# Side-chain preferences of a nanobody directed at a Fibrella Dabb protein

A glutamate projects from a helix of the Dabb family protein from Fibrella, offering both a charged tip for salt bridges and a short hydrocarbon stem for packing. It lies amid the largely helical site engaged by the nanobody examined here. All structures are models, and every effect on binding is a computed estimate that no experiment has tested.

Target sequence: MFLHSVYFWLSNPESTDDRAALQAGLESLRGISAIQTAYIGTPAETRRPVIDHSYDLSLVLAFADKAAHDVYQDHPVHLEFVAECKHLWSQVKIYDVDAK

Starting nanobody: QVQLQESGGGLVQAGGSLRLSCAVSGSELFIKRMDWYRQAPGKQRELVASLNWLGRTKYADSVKGRFTITRDNAKNTVYLQMNSLKPEDTAVYYCHADIRDLRTLGEPEDYWGQGTQVTVSS

Residues are numbered sequentially along each chain, not by an antibody scheme. The glutamate is target E80, which initially forms salt bridges with binder K32 in CDR1 and R100 in CDR3. Nearby, binder F30 rests on target V77, while CDR2 places W53 and L54 against the helices. Each candidate modifies the working design, the best nanobody so far. Substitutions are always in the binder, and the residues they contact belong to the target.

## E80 and the surrounding helical surface

K32R/R100M alters both salt-bridge partners of E80, of which R100 also touches P76. Predicted binding is essentially unchanged, and the starting design stays. R32 keeps a salt bridge, M100 still meets P76, and binder F30 gains contact with E80, suggesting that a second positive charge here is dispensable.

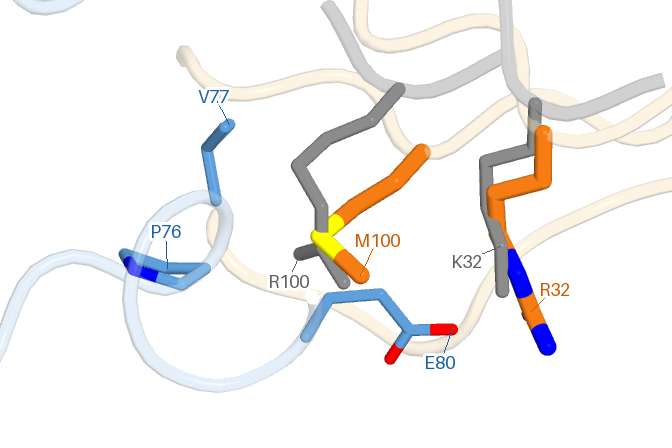
K32R and R100M near target P76, V77 and E80, with old side chains gray, new ones orange and target residues blue. In every panel, a dashed line is a polar contact in that particular model; the text goes by what most predictions agree on, which may be fewer bonds.

W53F/R100L/P108A replaces the tryptophan covering G25, S28, E80, F81 and E84, the arginine at P76 and E80, and a proline without steady contact. Predicted binding is stronger, and this becomes the working design. F53 lies on S28, E80 and E84, and L100 on P76. Binder F30 now reaches E80, L54 reaches E84, and R56 pairs with D18. The smaller ring may let CDR2 settle differently, although no substitution is isolated.

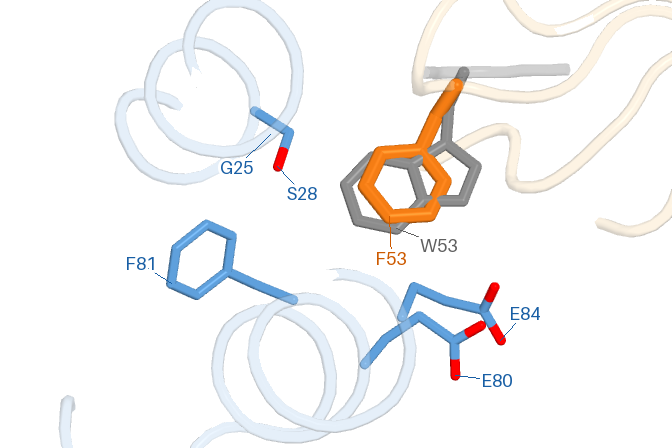
W53F among target G25, S28, E80, F81 and E84.

F53Q/R56L/L100V changes that phenylalanine, the arginine paired with D18 and the leucine on P76. The calculation strongly disfavors it and yields no reliable pose. Losing a ring and a salt bridge together plausibly leaves CDR2 poorly anchored.

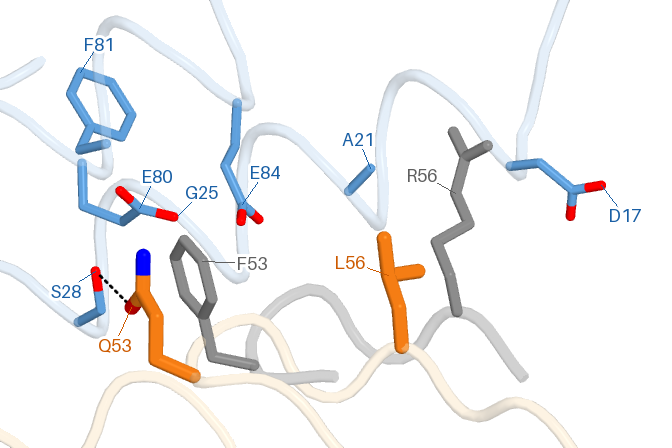
F53Q and R56L with target residues including D17, A21, S28 and E84.

In F30Y/F53M/L100K, the affected side chains are the ring on V77 and E80, the ring on S28, E80 and E84, and the leucine on P76. Predicted binding is much weaker. The complex cannot be modeled with confidence, perhaps because polar groups enter nonpolar contacts while flexible methionine replaces a flat ring.

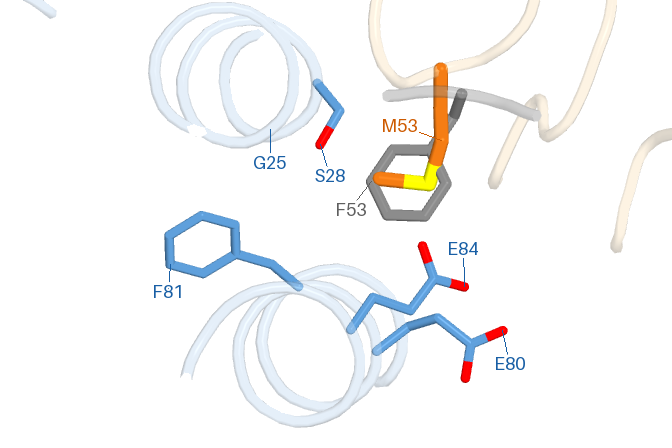
F53M beside target G25, S28, E80, F81 and E84.

F30H/L54Y/L105F revisits the ring on V77 and E80, along with L54, which touches A21, E84 and C85, and L105, which touches H75 and P76. This candidate greatly underperforms in silico. Its placement is uncertain, but histidine is more polar than phenylalanine, and either enlarged side chain could crowd the interface.

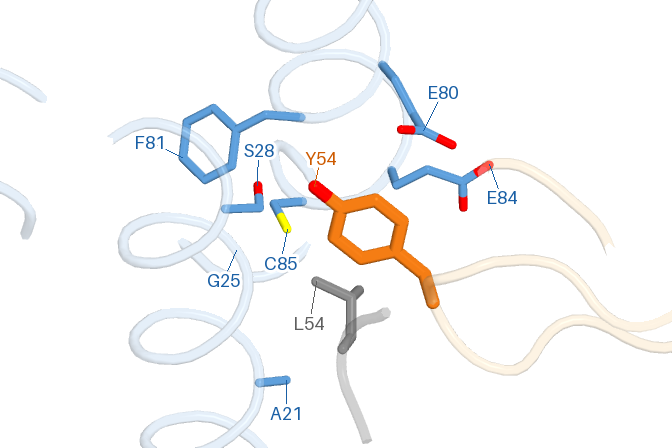
L54Y with target residues including A21, G25, E84 and C85.

## The H75–V77 edge and the CDR2 contacts

D98V/T104G/L105S removes the leucine on H75 and P76 and changes two CDR3 residues lacking steady contacts. It is predicted to bind more tightly, and all three substitutions are carried forward. None of the new residues holds a contact, yet binder L102 now meets H75, F30 reaches S28, and K32 pairs with E84. The benefit may be indirect, arising from a reshaped loop.

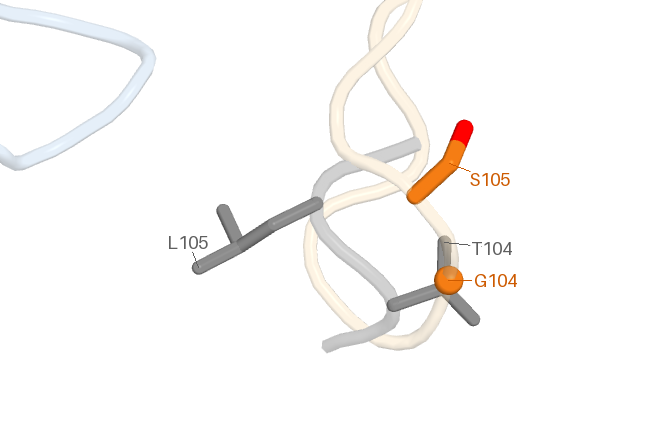
L105S and T104G, with the earlier binder laid onto the candidate's pose and no target residue close enough to draw.

Within CDR2, F53L/L54F/R56K exchanges the ring on S28, E80 and E84 with the leucine on A21 and C85, and shortens the partner of D18. The combination is computed to be highly unfavorable, with no dependable pose. Since overall charge and hydrophobicity are largely conserved, shape probably matters at these positions.

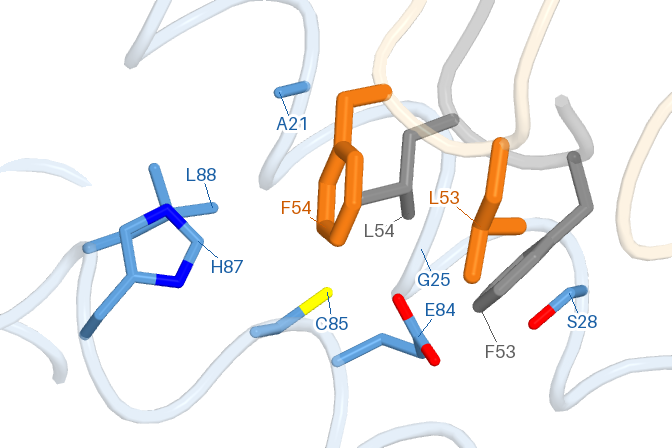
F53L and L54F near target A21, S28, E84 and C85.

F30D/L102F replaces the ring on S28, V77 and E80 and the leucine spanning H75, P76 and V77. Much weaker binding is predicted. No clear binding mode emerges, and repulsion between the new aspartate and target E80 is one likely contributor.

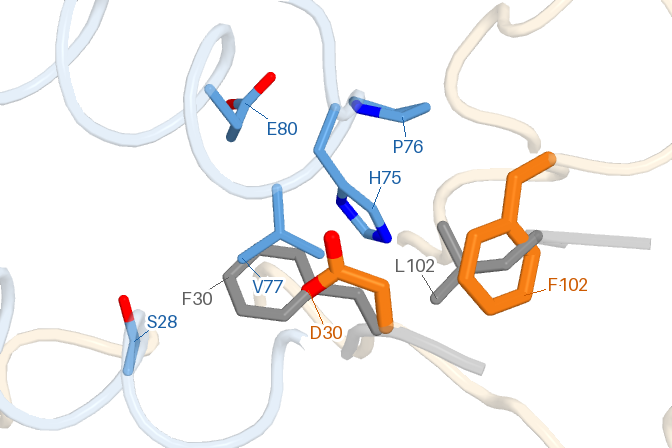
F30D and L102F laid onto the working design's pose, beside target S28, H75, P76, V77 and E80.

E28L/V98P/L100K alters two binder residues without steady contacts and the leucine now resting on E80. The calculation disfavors it heavily and leaves the pose unresolved. Lysine could in principle pair with E80, but it sacrifices branched packing, and proline may distort CDR3.

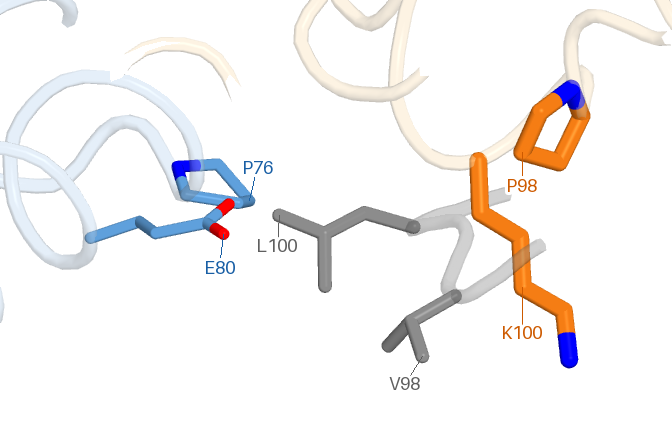
L100K and V98P with target P76 and E80.

R56N/L100R/R103K changes the partner of D18, the leucine on E80 and an arginine with no lasting contact. Predicted binding is weaker. R100 regains its salt bridge to E80, but N56 loses D18, and the contacts of binder F30 with S28 and K32 with E84 disappear. The restored pair apparently does not repay these losses.

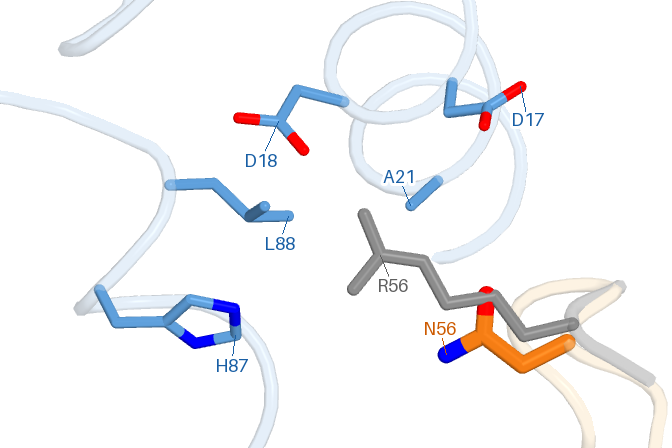
R56N near target D17, D18, A21, H87 and L88.

L54F/L102Y puts rings in place of two leucines, one on A21 and C85, the other on H75 through V77. It is predicted to bind far more weakly, and its contacts cannot be assigned. As with the earlier rings at binder position 54, crowding is plausible, though the accompanying substitution may share responsibility.

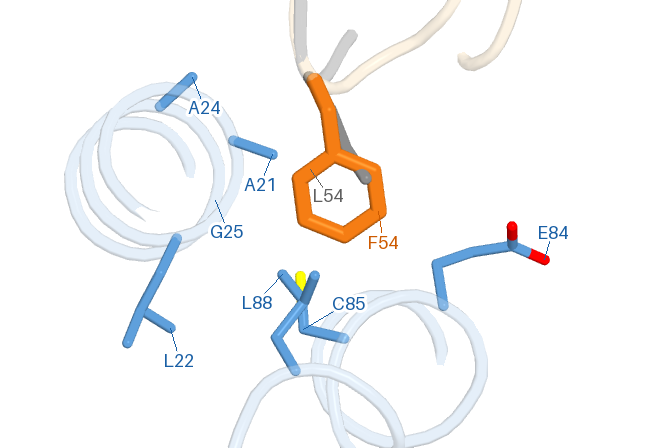
L54F laid onto the working design's pose, near target A21, A24, G25 and C85.

F53L/L100W removes the ring on S28, E80 and E84 and enlarges the leucine on E80. In silico, it underperforms by a wide margin. No trustworthy pose is available, but leucine may cover the helices less well, and tryptophan may be too bulky beside E80.

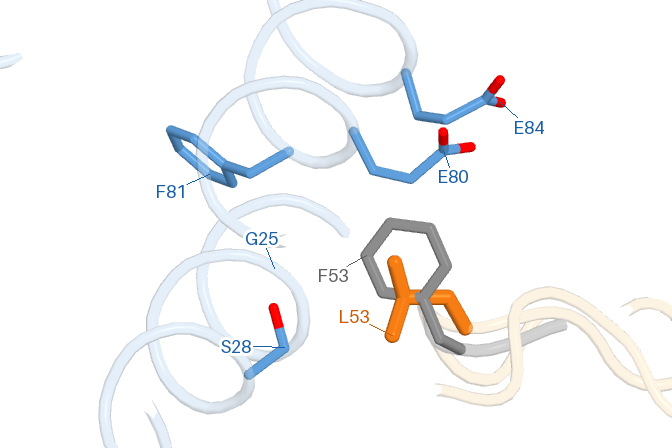
F53L laid onto the working design's pose, with target G25, S28, E80, F81 and E84.

## The A21–C85 patch and its neighbors

L54I/R103K swaps the leucine on A21 and C85 for its isomer and changes an arginine that makes no steady contact. The calculation favors this pair, which joins the working design. I54 touches A21, E84 and C85, while K103 remains unengaged. Binder N52 gains a hydrogen bond to E84 and F53 reaches F81, although F30 leaves S28 and K32 leaves E84. Branching nearer the backbone may seat CDR2 better, but a contribution from K103 cannot be excluded.

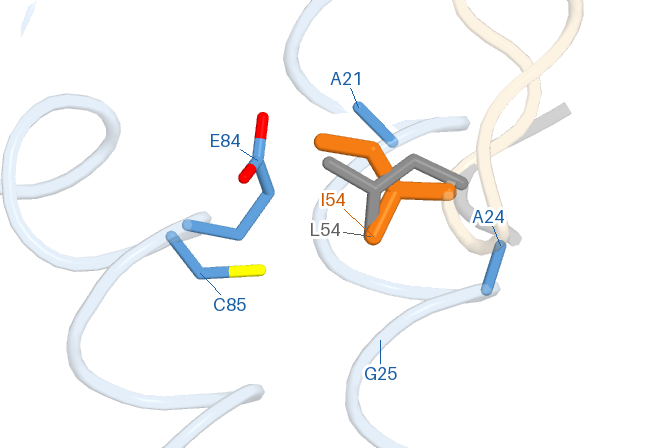
L54I among target A21, A24, G25, E84 and C85.

I54L/L100V/G106S reverts that isoleucine, shortens the leucine on P76 and E80, and replaces a glycine that grazes P76. Predicted binding is far weaker. L54 keeps the same neighbors and S106 rests on P76, but V100 only brushes P76. The N52 hydrogen bond is lost, as are the contacts of F53 with E80 and F81, so small shape changes appear to propagate across the interface.

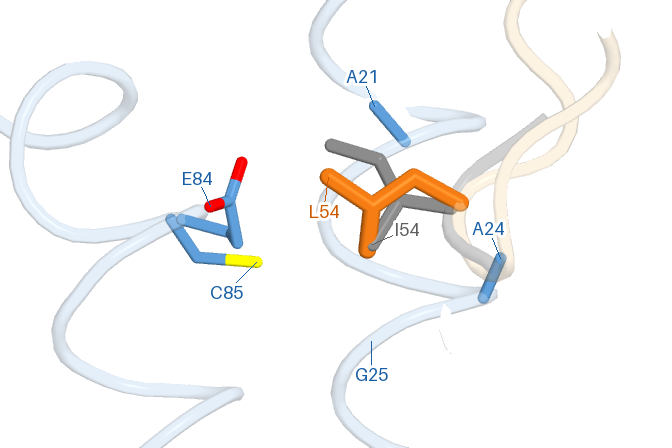
I54L beside target A21, A24, G25, E84 and C85.

F30S/I54L/L100N combines the same reversion with polar replacements for the ring on V77 and E80 and the leucine on P76 and E80. It is computed to be very unfavorable. The nanobody finds no convincing placement, probably reflecting the loss of nonpolar cover around E80.

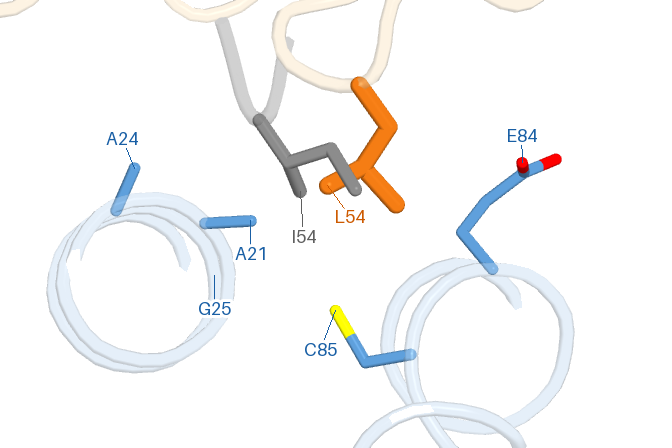
I54L in this candidate, with target A21, A24, G25, E84 and C85.

I54K/L102Q/G106M changes the isoleucine on A21, E84 and C85, the leucine on H75 and V77, and the glycine skimming P76. The candidate is predicted to bind much more weakly, and its pose is uncertain. Although target E84 is near, lysine may fit poorly between alanine and cysteine, and glutamine offers V77 less nonpolar surface.

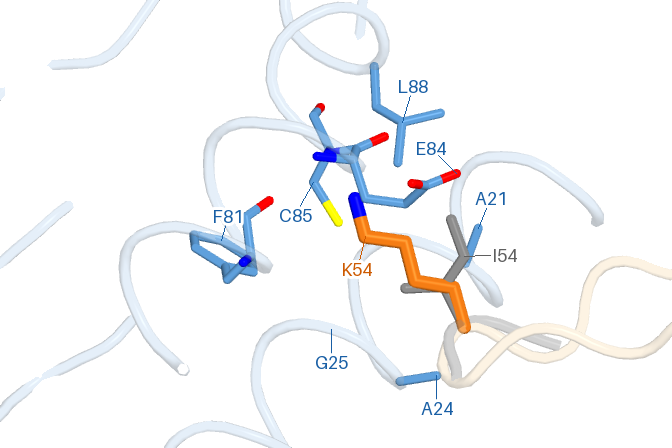
I54K laid onto the working design's pose, near target A21, F81, E84 and C85.

I54A/L100H trims the same isoleucine and replaces the leucine on P76 and E80. The calculation strongly disfavors it. H100 both touches and hydrogen-bonds to E80, but A54 scarcely reaches A21, A24, E84 and C85. Binder R56 switches from D18 to E84, and L102 leaves V77. An underfilled patch may cost more than the hydrogen bond returns.

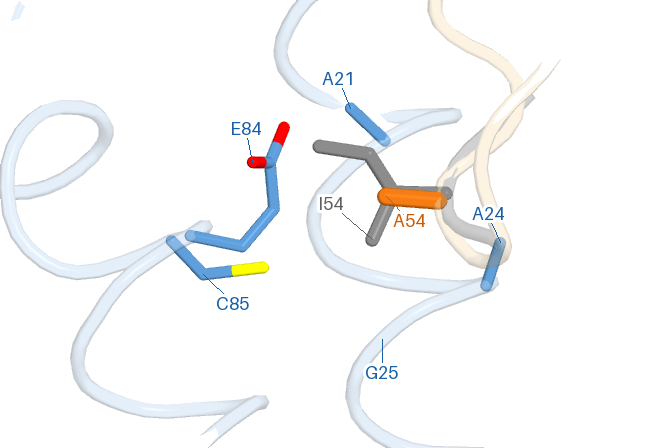
I54A among target A21, A24, G25, E84 and C85.

## The carboxylates of D18 and E84

R56P/L102R/G106L replaces the partner of D18, the leucine on H75 and V77, and the glycine beside P76. It markedly underperforms in silico, without a reliable pose. Proline cannot keep the salt bridge and may strain CDR2, while the larger CDR3 residues may disturb the opposite edge.

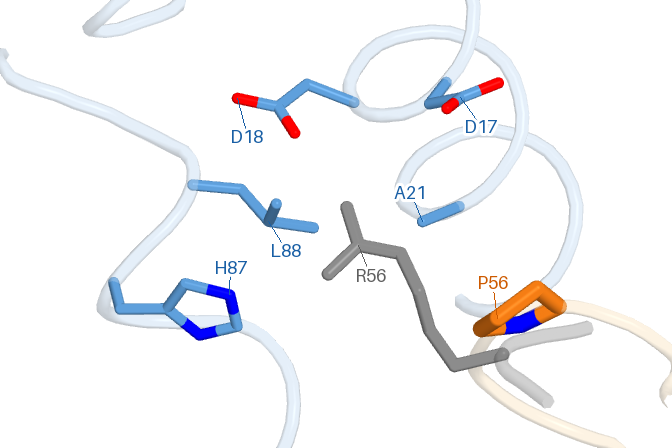
R56P near target D17, D18, A21, H87 and L88.

N52K/F53H/L100H alters the asparagine bonded to E84, the ring on S28, E80, F81 and E84, and the leucine on P76 and E80. Predicted binding is much weaker. K52 forms a salt bridge with E84, and H100 adds a hydrogen bond to E80. However, H53 retains only E84, I54 leaves A21 and C85, and L102 leaves V77. New polar bonds again seem a poor exchange for packing.

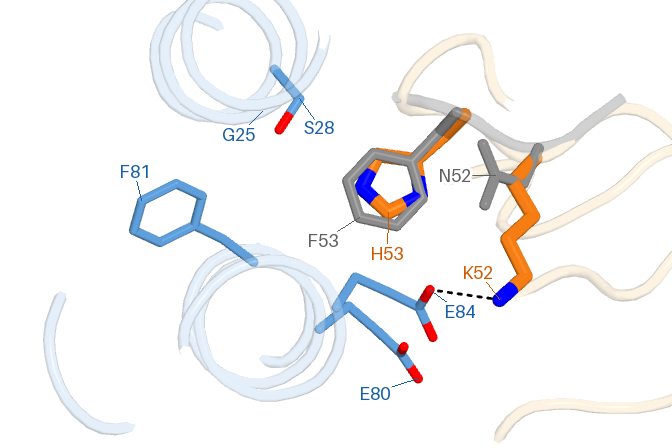
F53H and N52K with target G25, S28, E80, F81 and E84.

## The interface as a whole

The best design carries W53F/L54I/D98V/R100L/R103K/T104G/L105S/P108A. Its interface is modeled with confidence, and its predicted binding is far stronger than that of the starting nanobody.

Final sequence: QVQLQESGGGLVQAGGSLRLSCAVSGSELFIKRMDWYRQAPGKQRELVASLNFIGRTKYADSVKGRFTITRDNAKNTVYLQMNSLKPEDTAVYYCHAVILDLKGSGEAEDYWGQGTQVTVSS

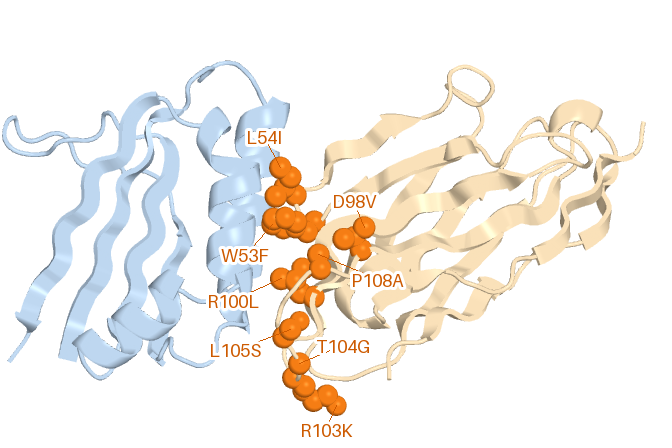
The whole final complex, with the target pale blue, the binder pale orange and side chains that differ from the start as orange spheres.

Although the site is acidic, the predictions favor closely fitted nonpolar side chains. In the binder, these are phenylalanine at 30 against V77 and E80, phenylalanine at 53 across S28, E80, F81 and E84, and isoleucine at 54 against A21, E84 and C85. Leucines at 100 and 102 cover H75 through V77 and E80, with small residues at 104 and 105 in the adjoining loop. Polar contacts complete the interface, with binder K32, N52 and R56 meeting target E80, E84 and D18, respectively.

Because substitutions come in groups, individual preferences remain inferences. The calculations disfavor candidates that make binder position 30 more polar, replace the phenylalanine at 53, put a ring, a charge or a very small residue at 54, or give up R56 or L102. They also argue against adding salt bridges or hydrogen bonds to the target's glutamates at the expense of the surrounding packing.